# A minibinder against the damage-inducible protein DinB

The binder covers a surface of the damage-inducible protein DinB from Chitinophagaceae that is made of helices bordered by loops and strands. The helices offer histidines and nonpolar side chains, while the edges carry several arginines and exposed backbone. All structures and binding effects here are computed estimates that experiments would have to confirm.

Target sequence: MIAICSLLFLLIQHSDAQFNNDSLKAQLVKDWERAKVYTAEYLAAMPADKYTVKPVDGIRSFSEQMLHLAQGTIGLSANGTGKTRIYPGYNMERSATAQTKDSVSYYVNAAYDFAIAGIKEMDVSKLSEIVKRGNLNESRLSWILKAHEHQTHHRGQCTIYIRFQGVTPPAEKLF

Starting design, a 70-residue minibinder: MYDLDDDEEFEALMARAEELYEKGKTDPEAKEKFLALVEDELKKEPPKGSEEKADEFYIFIFLADEERGY

Folding the sequences together gives this model.
């Protein structure tokens, strides 16, 4: 009687204490899919002929901001997911041929698809593993969250670029 | 100045960038050197076969942005 109850309690405690990596993965995918749609709204809202305009000297244009967002999405998410980078060694932000609305949209969408695929494909039991880049020692989960924060940061900056063109930027997309 | 085909030069580049980044948190001169080092590397096309090293260095692009307030 007592041993059977203890075994059932241990099985219940083991199940309750189990880290829910599948639920966390599903949440990451959901948030990243929302981010892709949200950024696509920015890409659509910015007038195509204004993509390369710099609001002031010495800062990025809208196209450079979005390509930088794409590079960060690929590089930072790859550190987290372990997926082999697309466009290895390509500094697309500085590429003269990447700056059009069509090219920017292509690379940005590819970057989000890469991050989302990496999250879906990864062994989520590894989310707590440390991946070292230089002196940066971050869990795989942290690299994915930093990638998400990074694209949020640069998308947010693009709001002002859109307003400078007399366009109302997309509404905030939390849900 | 740094040849990404040369593993020792690549490791020296990474070590120099890390050093300047850390010192730059409290030393404005080191911060400016860090930003210049990153900019100089961003102007280069990586040698064929060195794409993985270039990608590893590109983490410093994001740290340079943070330091510039971008």
């Amino acid at each position: 009687m007592i041993a059977i109850c203890s075994l059932l309690f241990l099985l219940i405690q083991h199940s309750d204490a189990q880290f829910n990596n599948d639920s966390l993965k599903a949440q990451l995918v959901k948030d990243w899919e929302r981010a892709k749609v949200y950024t696509a709204e920015y890409l659509a809202a910015m007038p195509a002929d204004k993509y390369t305009v710099k609001p002031v000297d010495g800062i990025r244009s809208f196209s450079e901001q979005m390509l930088h967002l794409a590079q960060g999405t690929i590089g930072l998410s790859a550190n987290g997911t372990g997926k082999t980078r697309i466009y290895p060694g390509y500094n697309m932000e500085r590429s003269a041929t990447a700056q059009t609305k069509d090219s920017v949209s292509y690379y940005v969408n590819a970057a989000y698809d890469f991050a989302i695929a990496g999250i879906k494909e990864m062994d989520v039991s590894k989310l707590s593993e440390i991946v070292k880049r230089g002196n940066l020692n971050e869990s795989r989960l942290s690299w994915i969250l930093k990638a998400h924060e990074h694209q949020t940061h640069h998308r947010g900056q693009c709001t002002i670029y859109i307003r400078f063109q007399g366009v109302t930027p997309p509404a905030e997309k939390l849900f | 100045m740094y040849d990404l085909d040369d593993d020792e030069e690549f490791e020296a580049l990474m070590a120099r960038a890390e050093e300047l980044y850390e010192k730059g948190k409290t030393d404005p001169e080191a911060k400016e050197k860090f930003l210049a080092l990153v900019e100089d590397e961003l102007k280069k096309e990586p040698p064929k076969g060195s794409e993985e090293k270039a990608d590893e260095f590109y983490i410093f692009i994001f740290l340079a942005d943070e330091e510039r307030g971008y």

At the start, the binder's third helix lies across this surface, running from the target's Pro88–Gly89 loop past His68 to Arg60. The first helix reaches the target's Asn135, and Glu39 in the second forms a salt bridge with the target's Arg94. Each variant is made from the running best and compared with it.

## The third helix and its neighbours

Variant 1 combines Asp65Tyr and Tyr70His, and is expected to hurt binding. Asp65, in the third helix, forms a salt bridge with the target's Arg60 and a hydrogen bond with its His68. Tyr70, the binder's last residue, hydrogen-bonds to the backbone of the target's Gly58. The variant has no reliable docking position. Losing the negative charge beside an arginine is a plausible cause, though either edit could contribute.

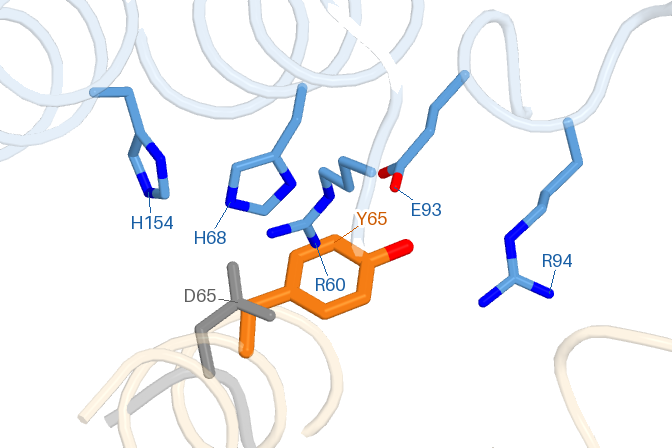
Asp65Tyr laid onto the earlier pose near the target's Arg60, His68 and His154, with the old side chain gray, the new one orange and target residues blue. Here and below, any dashes link polar atoms that lie close in one sampled model; only those that persist from model to model count as bonds in the text.

In variant 2, Glu18Met and Ile61Ser are expected to help. Glu18, in the first helix, rests against the target's Gly134 and hydrogen-bonds to the backbone of Asn135. Met18 instead packs against Asn135, which suggests that a flexible nonpolar chain suits this edge. Position 61 only grazes the target's His68 as either residue, but the binder's nearby Tyr58 gains a hydrogen bond to His68 and packing on Gln71. The smaller serine may give it room. Both edits enter the running best, with their separate effects unknown.

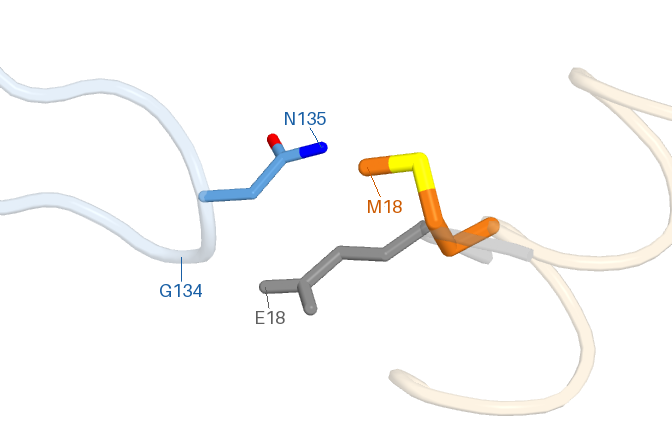
Glu18Met beside the target's Gly134 and Asn135.

Ala54His with Asp65Tyr, variant 3, is expected to hurt badly. Ala54 sits in the third helix, just within reach of the target's Gly89, where a histidine may be too bulky. Tyr65 again removes the carboxylate that pairs with the target's Arg60 and His68. The complex cannot be placed with confidence, and the shared edit casts suspicion on position 65.

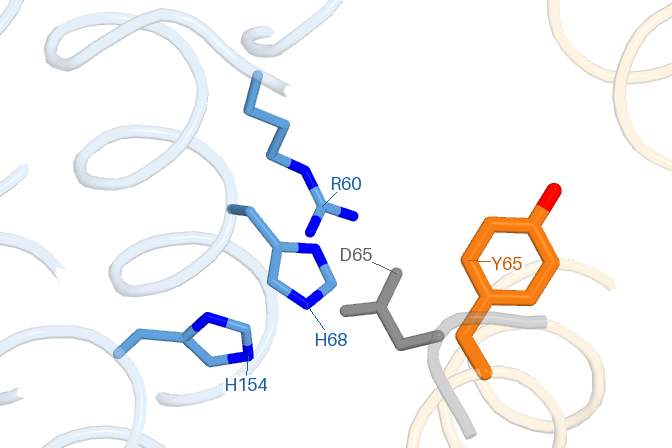
Asp65Tyr laid onto the earlier pose, with the target's Arg60, His68 and His154.

Variant 4 brings Lys43Glu, Phe62Ile and Ala64Ser, a set expected to help. Phe62, in the third helix, packs against the target's His68, Gly72, Leu76 and His150, and the smaller Ile62 keeps only His150. Meanwhile the binder's Tyr58 gains packing on His68 and Asn91, and its Glu56 on Arg133, although its Ile59 leaves Leu136. Removing the ring may let the helix settle differently.

Glu43, in the second helix, only brushes the target's Arg94, as the lysine does, but its charge is now complementary. Position 64 has no lasting target contact either way. All three edits are carried forward as a group.

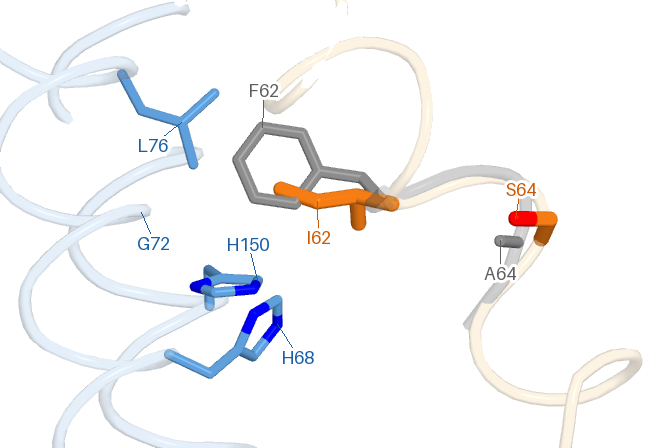
Phe62Ile and Ala64Ser, with the target's His68, Gly72, Leu76 and His150.

## The central patch around the target's His68

Lys44Ala and Tyr58Met make up variant 5, which is expected to hurt severely. In the running best, the binder's Tyr58 hydrogen-bonds to the target's His68, Gln71 and Glu93 and packs against His68, Gln71 and Asn91. Methionine has neither the hydroxyl nor the ring for this arrangement. Lys44 lies in a loop with no steady hold on the target. No dependable pose emerges, and the edits cannot be judged separately.

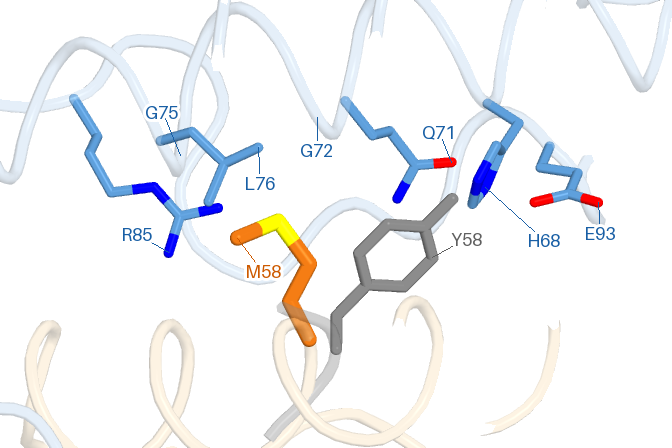
Tyr58Met among the target's His68, Gln71, Gly72 and Glu93.

For variant 6, with Glu45Gly, Tyr58Met and Leu63Gln, the expected harm is also large. Tyr58's hydrogen bonds are removed again, and the docking is uncertain. Neither Glu45 nor Leu63 steadily touches the target, but glycine could loosen the binder's loop and glutamine could disturb the packing of its third helix.

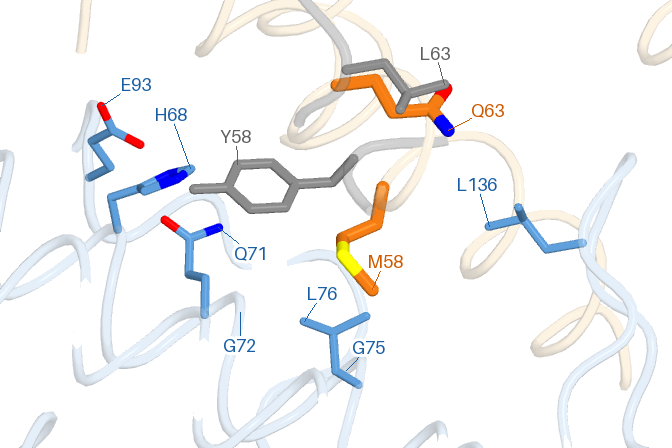
Tyr58Met and Leu63Gln, with the target's His68, Gln71, Glu93 and Leu136.

Variant 7 pairs Tyr58Met with Ile62Phe and is expected to hurt greatly. It gives up the tyrosine's contacts and restores a ring where Ile62 meets the target's His150, leaving no convincing pose. Phe62 docks in earlier designs, so the ring alone does not rule out a complex.

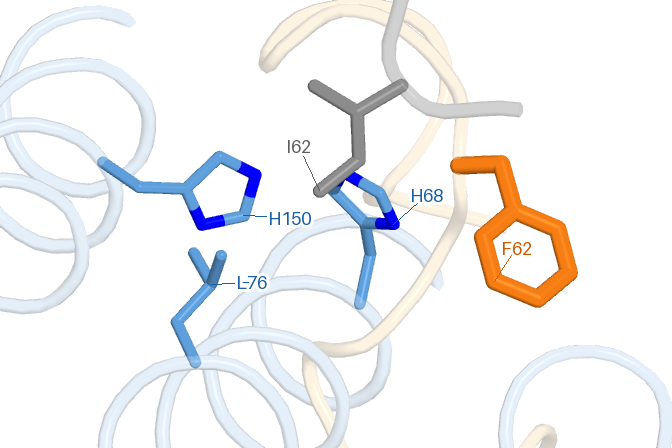
Ile62Phe laid onto the earlier pose, beside the target's His68, Leu76 and His150.

With Ile62Ser and Tyr70Glu, variant 8 is expected to hurt considerably. Ile62 packs on the target's His150, and Tyr70 now lies against the target's Ile59 and Arg60. Serine is small and polar, while glutamate offers no aromatic face. Losing nonpolar surface at both sites may be why the binder finds no clear position.

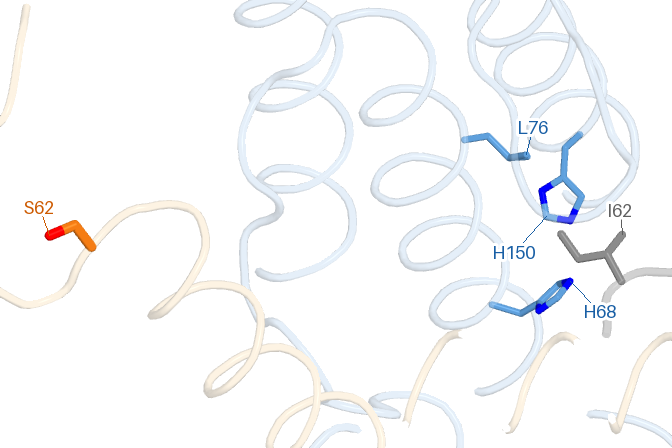
Ile62Ser laid onto the earlier pose, near the target's His68, Leu76 and His150.

Variant 9, Tyr58Met with Glu67Tyr, is expected to help. Met58 loses the tyrosine's hydrogen bonds and packs only on the target's Asn91. Position 67, late in the third helix, makes no sustained target contact before or after. The binder shifts, so that Met18 reaches the target's Leu136, Ile62 meets Leu76, and Tyr70 hydrogen-bonds to the backbone of Arg60. The binder's Glu56 leaves Arg133, and its Ile59 leaves Gly75 and Leu76.

Both edits join the running best. Tyr58's hydrogen bonds are evidently dispensable in this pose, and the effect of Met58 seems to depend on the accompanying edits. The contacts do not show how Tyr67 might make the difference.

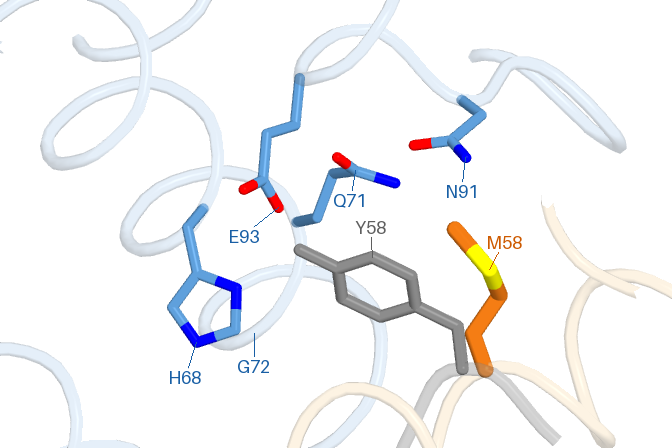
Tyr58Met with the target's His68, Gln71, Gly72, Asn91 and Glu93.

## The rim from the target's Arg85 to Arg94

Glu11Lys, Leu13Phe and Lys44Ala, in variant 10, are expected to hurt heavily. None of these positions, in the first helix and a loop, holds the target steadily in either design. Yet the pose moves. The binder's Met58 finds the target's Gly75 and its Ile59 finds Arg133, while Glu39 loses the salt bridge to Arg94, Glu51 leaves Gly89 and Asp55 leaves Pro88. The cause is presumably indirect, perhaps altered charge or packing within the binder.

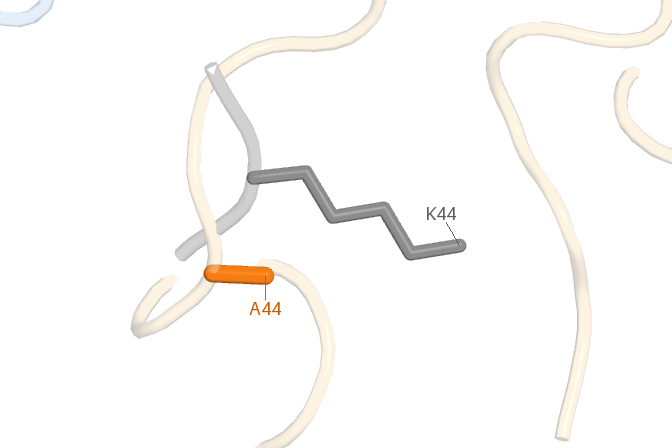
Lys44Ala, with no target residue close enough to be drawn.

A large loss is expected from variant 11, which carries Glu39Arg, Glu51Asp and Glu56Ala. Arg39 replaces the partner of the target's Arg94 with a like charge, and the contact disappears. Glu51, early in the third helix, packs on the target's Pro88 and Gly89, whereas the shorter Asp51 merely skims Thr84 and Arg85. Ala56 drops a faint contact with Arg85. In the shifted pose, the binder's Asp55 trades Pro88 and Gly89 for Asn79 and a salt bridge with Arg133, and Met18 leaves Leu136. The new polar contacts apparently do not compensate.

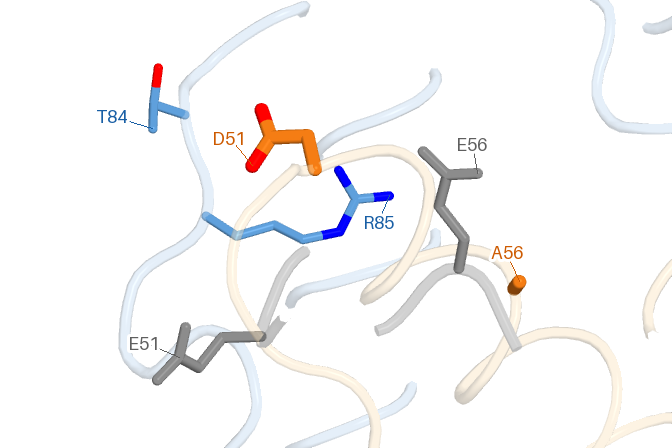
Glu51Asp and Glu56Ala near the target's Thr84 and Arg85, with the old binder laid onto the new pose.

Variant 12 introduces Glu8Ala and Phe57His and is expected to hurt markedly. Neither original residue has a stable target contact, and of the replacements only His57 grazes the target, at Asn91. The binder moves, with Glu51 exchanging the target's Pro88 and Gly89 for a salt bridge to Arg85. Asp55 reaches Asn79 and Arg133, and Met18 loses Leu136. Phe57 may support the third helix from within the binder in a way that the more polar histidine cannot.

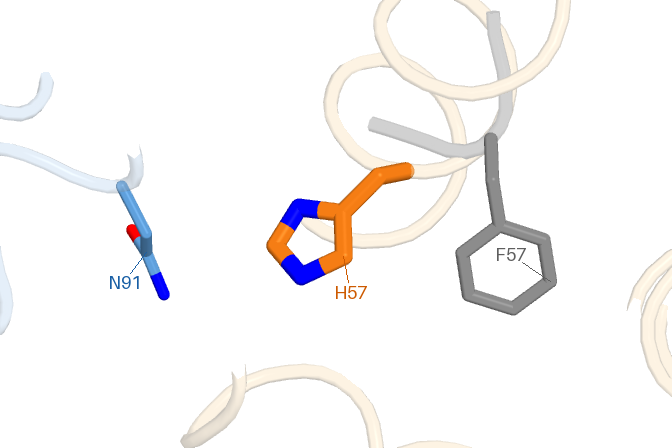
Phe57His next to the target's Asn91.

## The two ends of the third helix

Glu51His plus Tyr70Phe, variant 13, is expected to hurt sharply. His51 keeps the packing on the target's Pro88 and Gly89 and adds a hydrogen bond to Pro88's backbone, but gives up a negative charge near Arg85. Phe70 still touches the target's Ile59, and its backbone hydrogen-bonds to His153. However, it loses both the packing on Arg60 and the hydrogen bond to that residue's backbone. The missing hydroxyl or the missing charge could account for the result.

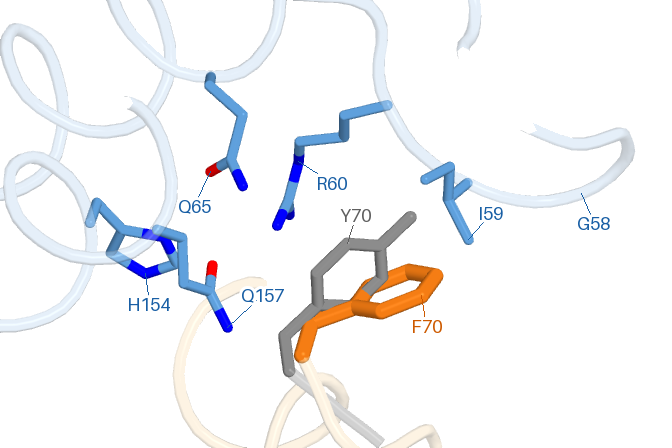
Tyr70Phe with the target's Gly58, Ile59, Arg60 and Gln157.

In variant 14, Glu45Gly and Phe57His are expected to do substantial harm. Both positions go from no steady contact to a light touch on the target's Asn91. As the binder shifts, its Pro46 meets Asn91, Glu51 leaves Pro88 and pairs with Arg85, and Met18 loses Asn135 and Leu136. The resemblance to variant 12 points toward His57, although that edit is not tested alone.

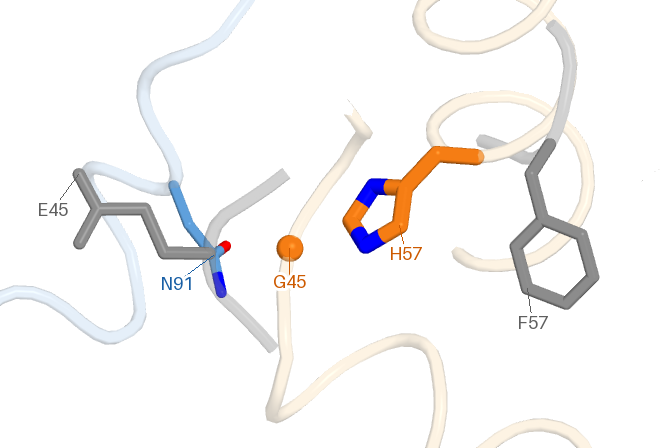
Glu45Gly and Phe57His near the target's Asn91, with the old binder laid onto the new pose.

Variant 15, Asp65Trp with Tyr70Glu, is expected to hurt a great deal. Bulky, neutral tryptophan cannot reproduce Asp65's bonds to the target's Arg60 and His68, and Glu70 lacks the ring that covers the target's Ile59 and Arg60. No trustworthy pose results. Supplying an acid at position 70 does not appear to make up for these losses.

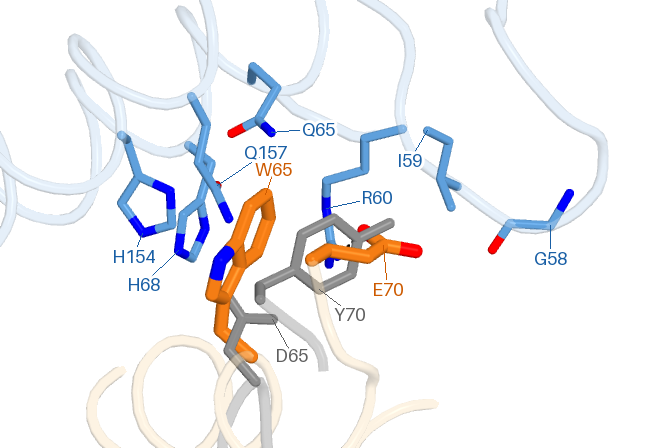
Asp65Trp and Tyr70Glu, with the target's Ile59, Arg60, His68 and His154.

Glu43Asn, Arg68Phe and Tyr70Phe, in variant 16, are expected to hurt strongly. Two local changes look favorable: Asn43 gains a hydrogen bond to the target's Arg94, and Phe68 removes a positive charge close to the target's Arg60, though it makes no firm contact itself. Phe70 behaves as in variant 13, keeping the target's Ile59 and gaining a backbone bond to His153 while losing Arg60. The repetition suggests that the tyrosine hydroxyl matters, without isolating it.

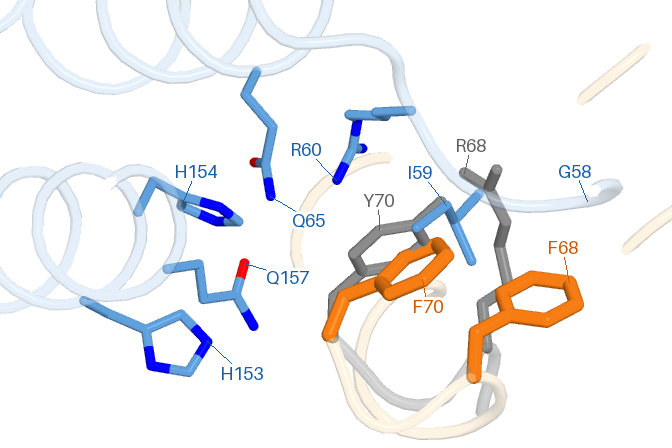
Arg68Phe and Tyr70Phe, with the target's Ile59, Arg60 and His153.

## The whole interface

The best design overall is variant 9, which carries Glu18Met, Lys43Glu, Tyr58Met, Ile61Ser, Phe62Ile, Ala64Ser and Glu67Tyr. It is predicted to bind far better than the starting design, and its interface is modelled with confidence.

Final design: MYDLDDDEEFEALMARAMELYEKGKTDPEAKEKFLALVEDELEKEPPKGSEEKADEFMIFSILSDEYRGY

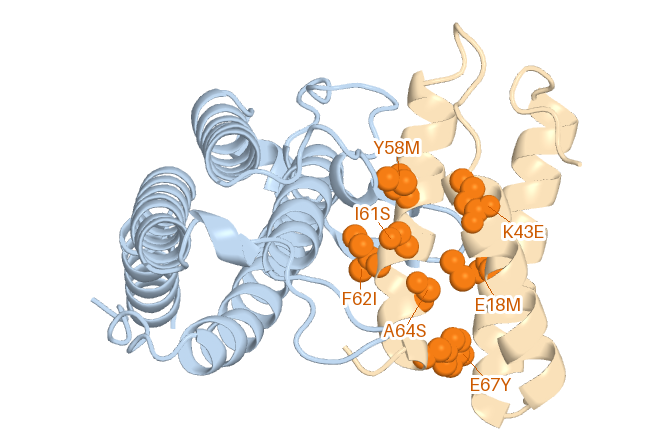
The final complex, with the target pale blue, the binder pale orange and side chains that differ from the start as orange spheres.

The predictions favor a binder that holds both ends of this surface. At one end, the target's Arg60 region takes a short acid at binder position 65, which also reaches His68, and a tyrosine at 70, which offers both ring and hydroxyl. At the other, the binder's Pro46, Glu51 and Asp55 lie against the target's Pro88–Gly89 loop, while Glu39 and Leu42 meet Arg94.

Across the middle and the strand edge, the favored side chains are nonpolar and of moderate size. The binder's Met18 and Ile59 rest on the target's Leu136, and Ile62 rests on Leu76. Met58 meets Asn91, but is favored only in the company of Tyr67.

Since the edits come in groups, the cautions are inferences. The predictions disfavor aromatics at binder position 65, replacement of Tyr70, a positive charge at 39, serine at 62 and histidine at 57. They also disfavor poses that abandon the target's Pro88 and Leu136, even when a new salt bridge forms, and such shifts can follow edits at positions that scarcely touch the target.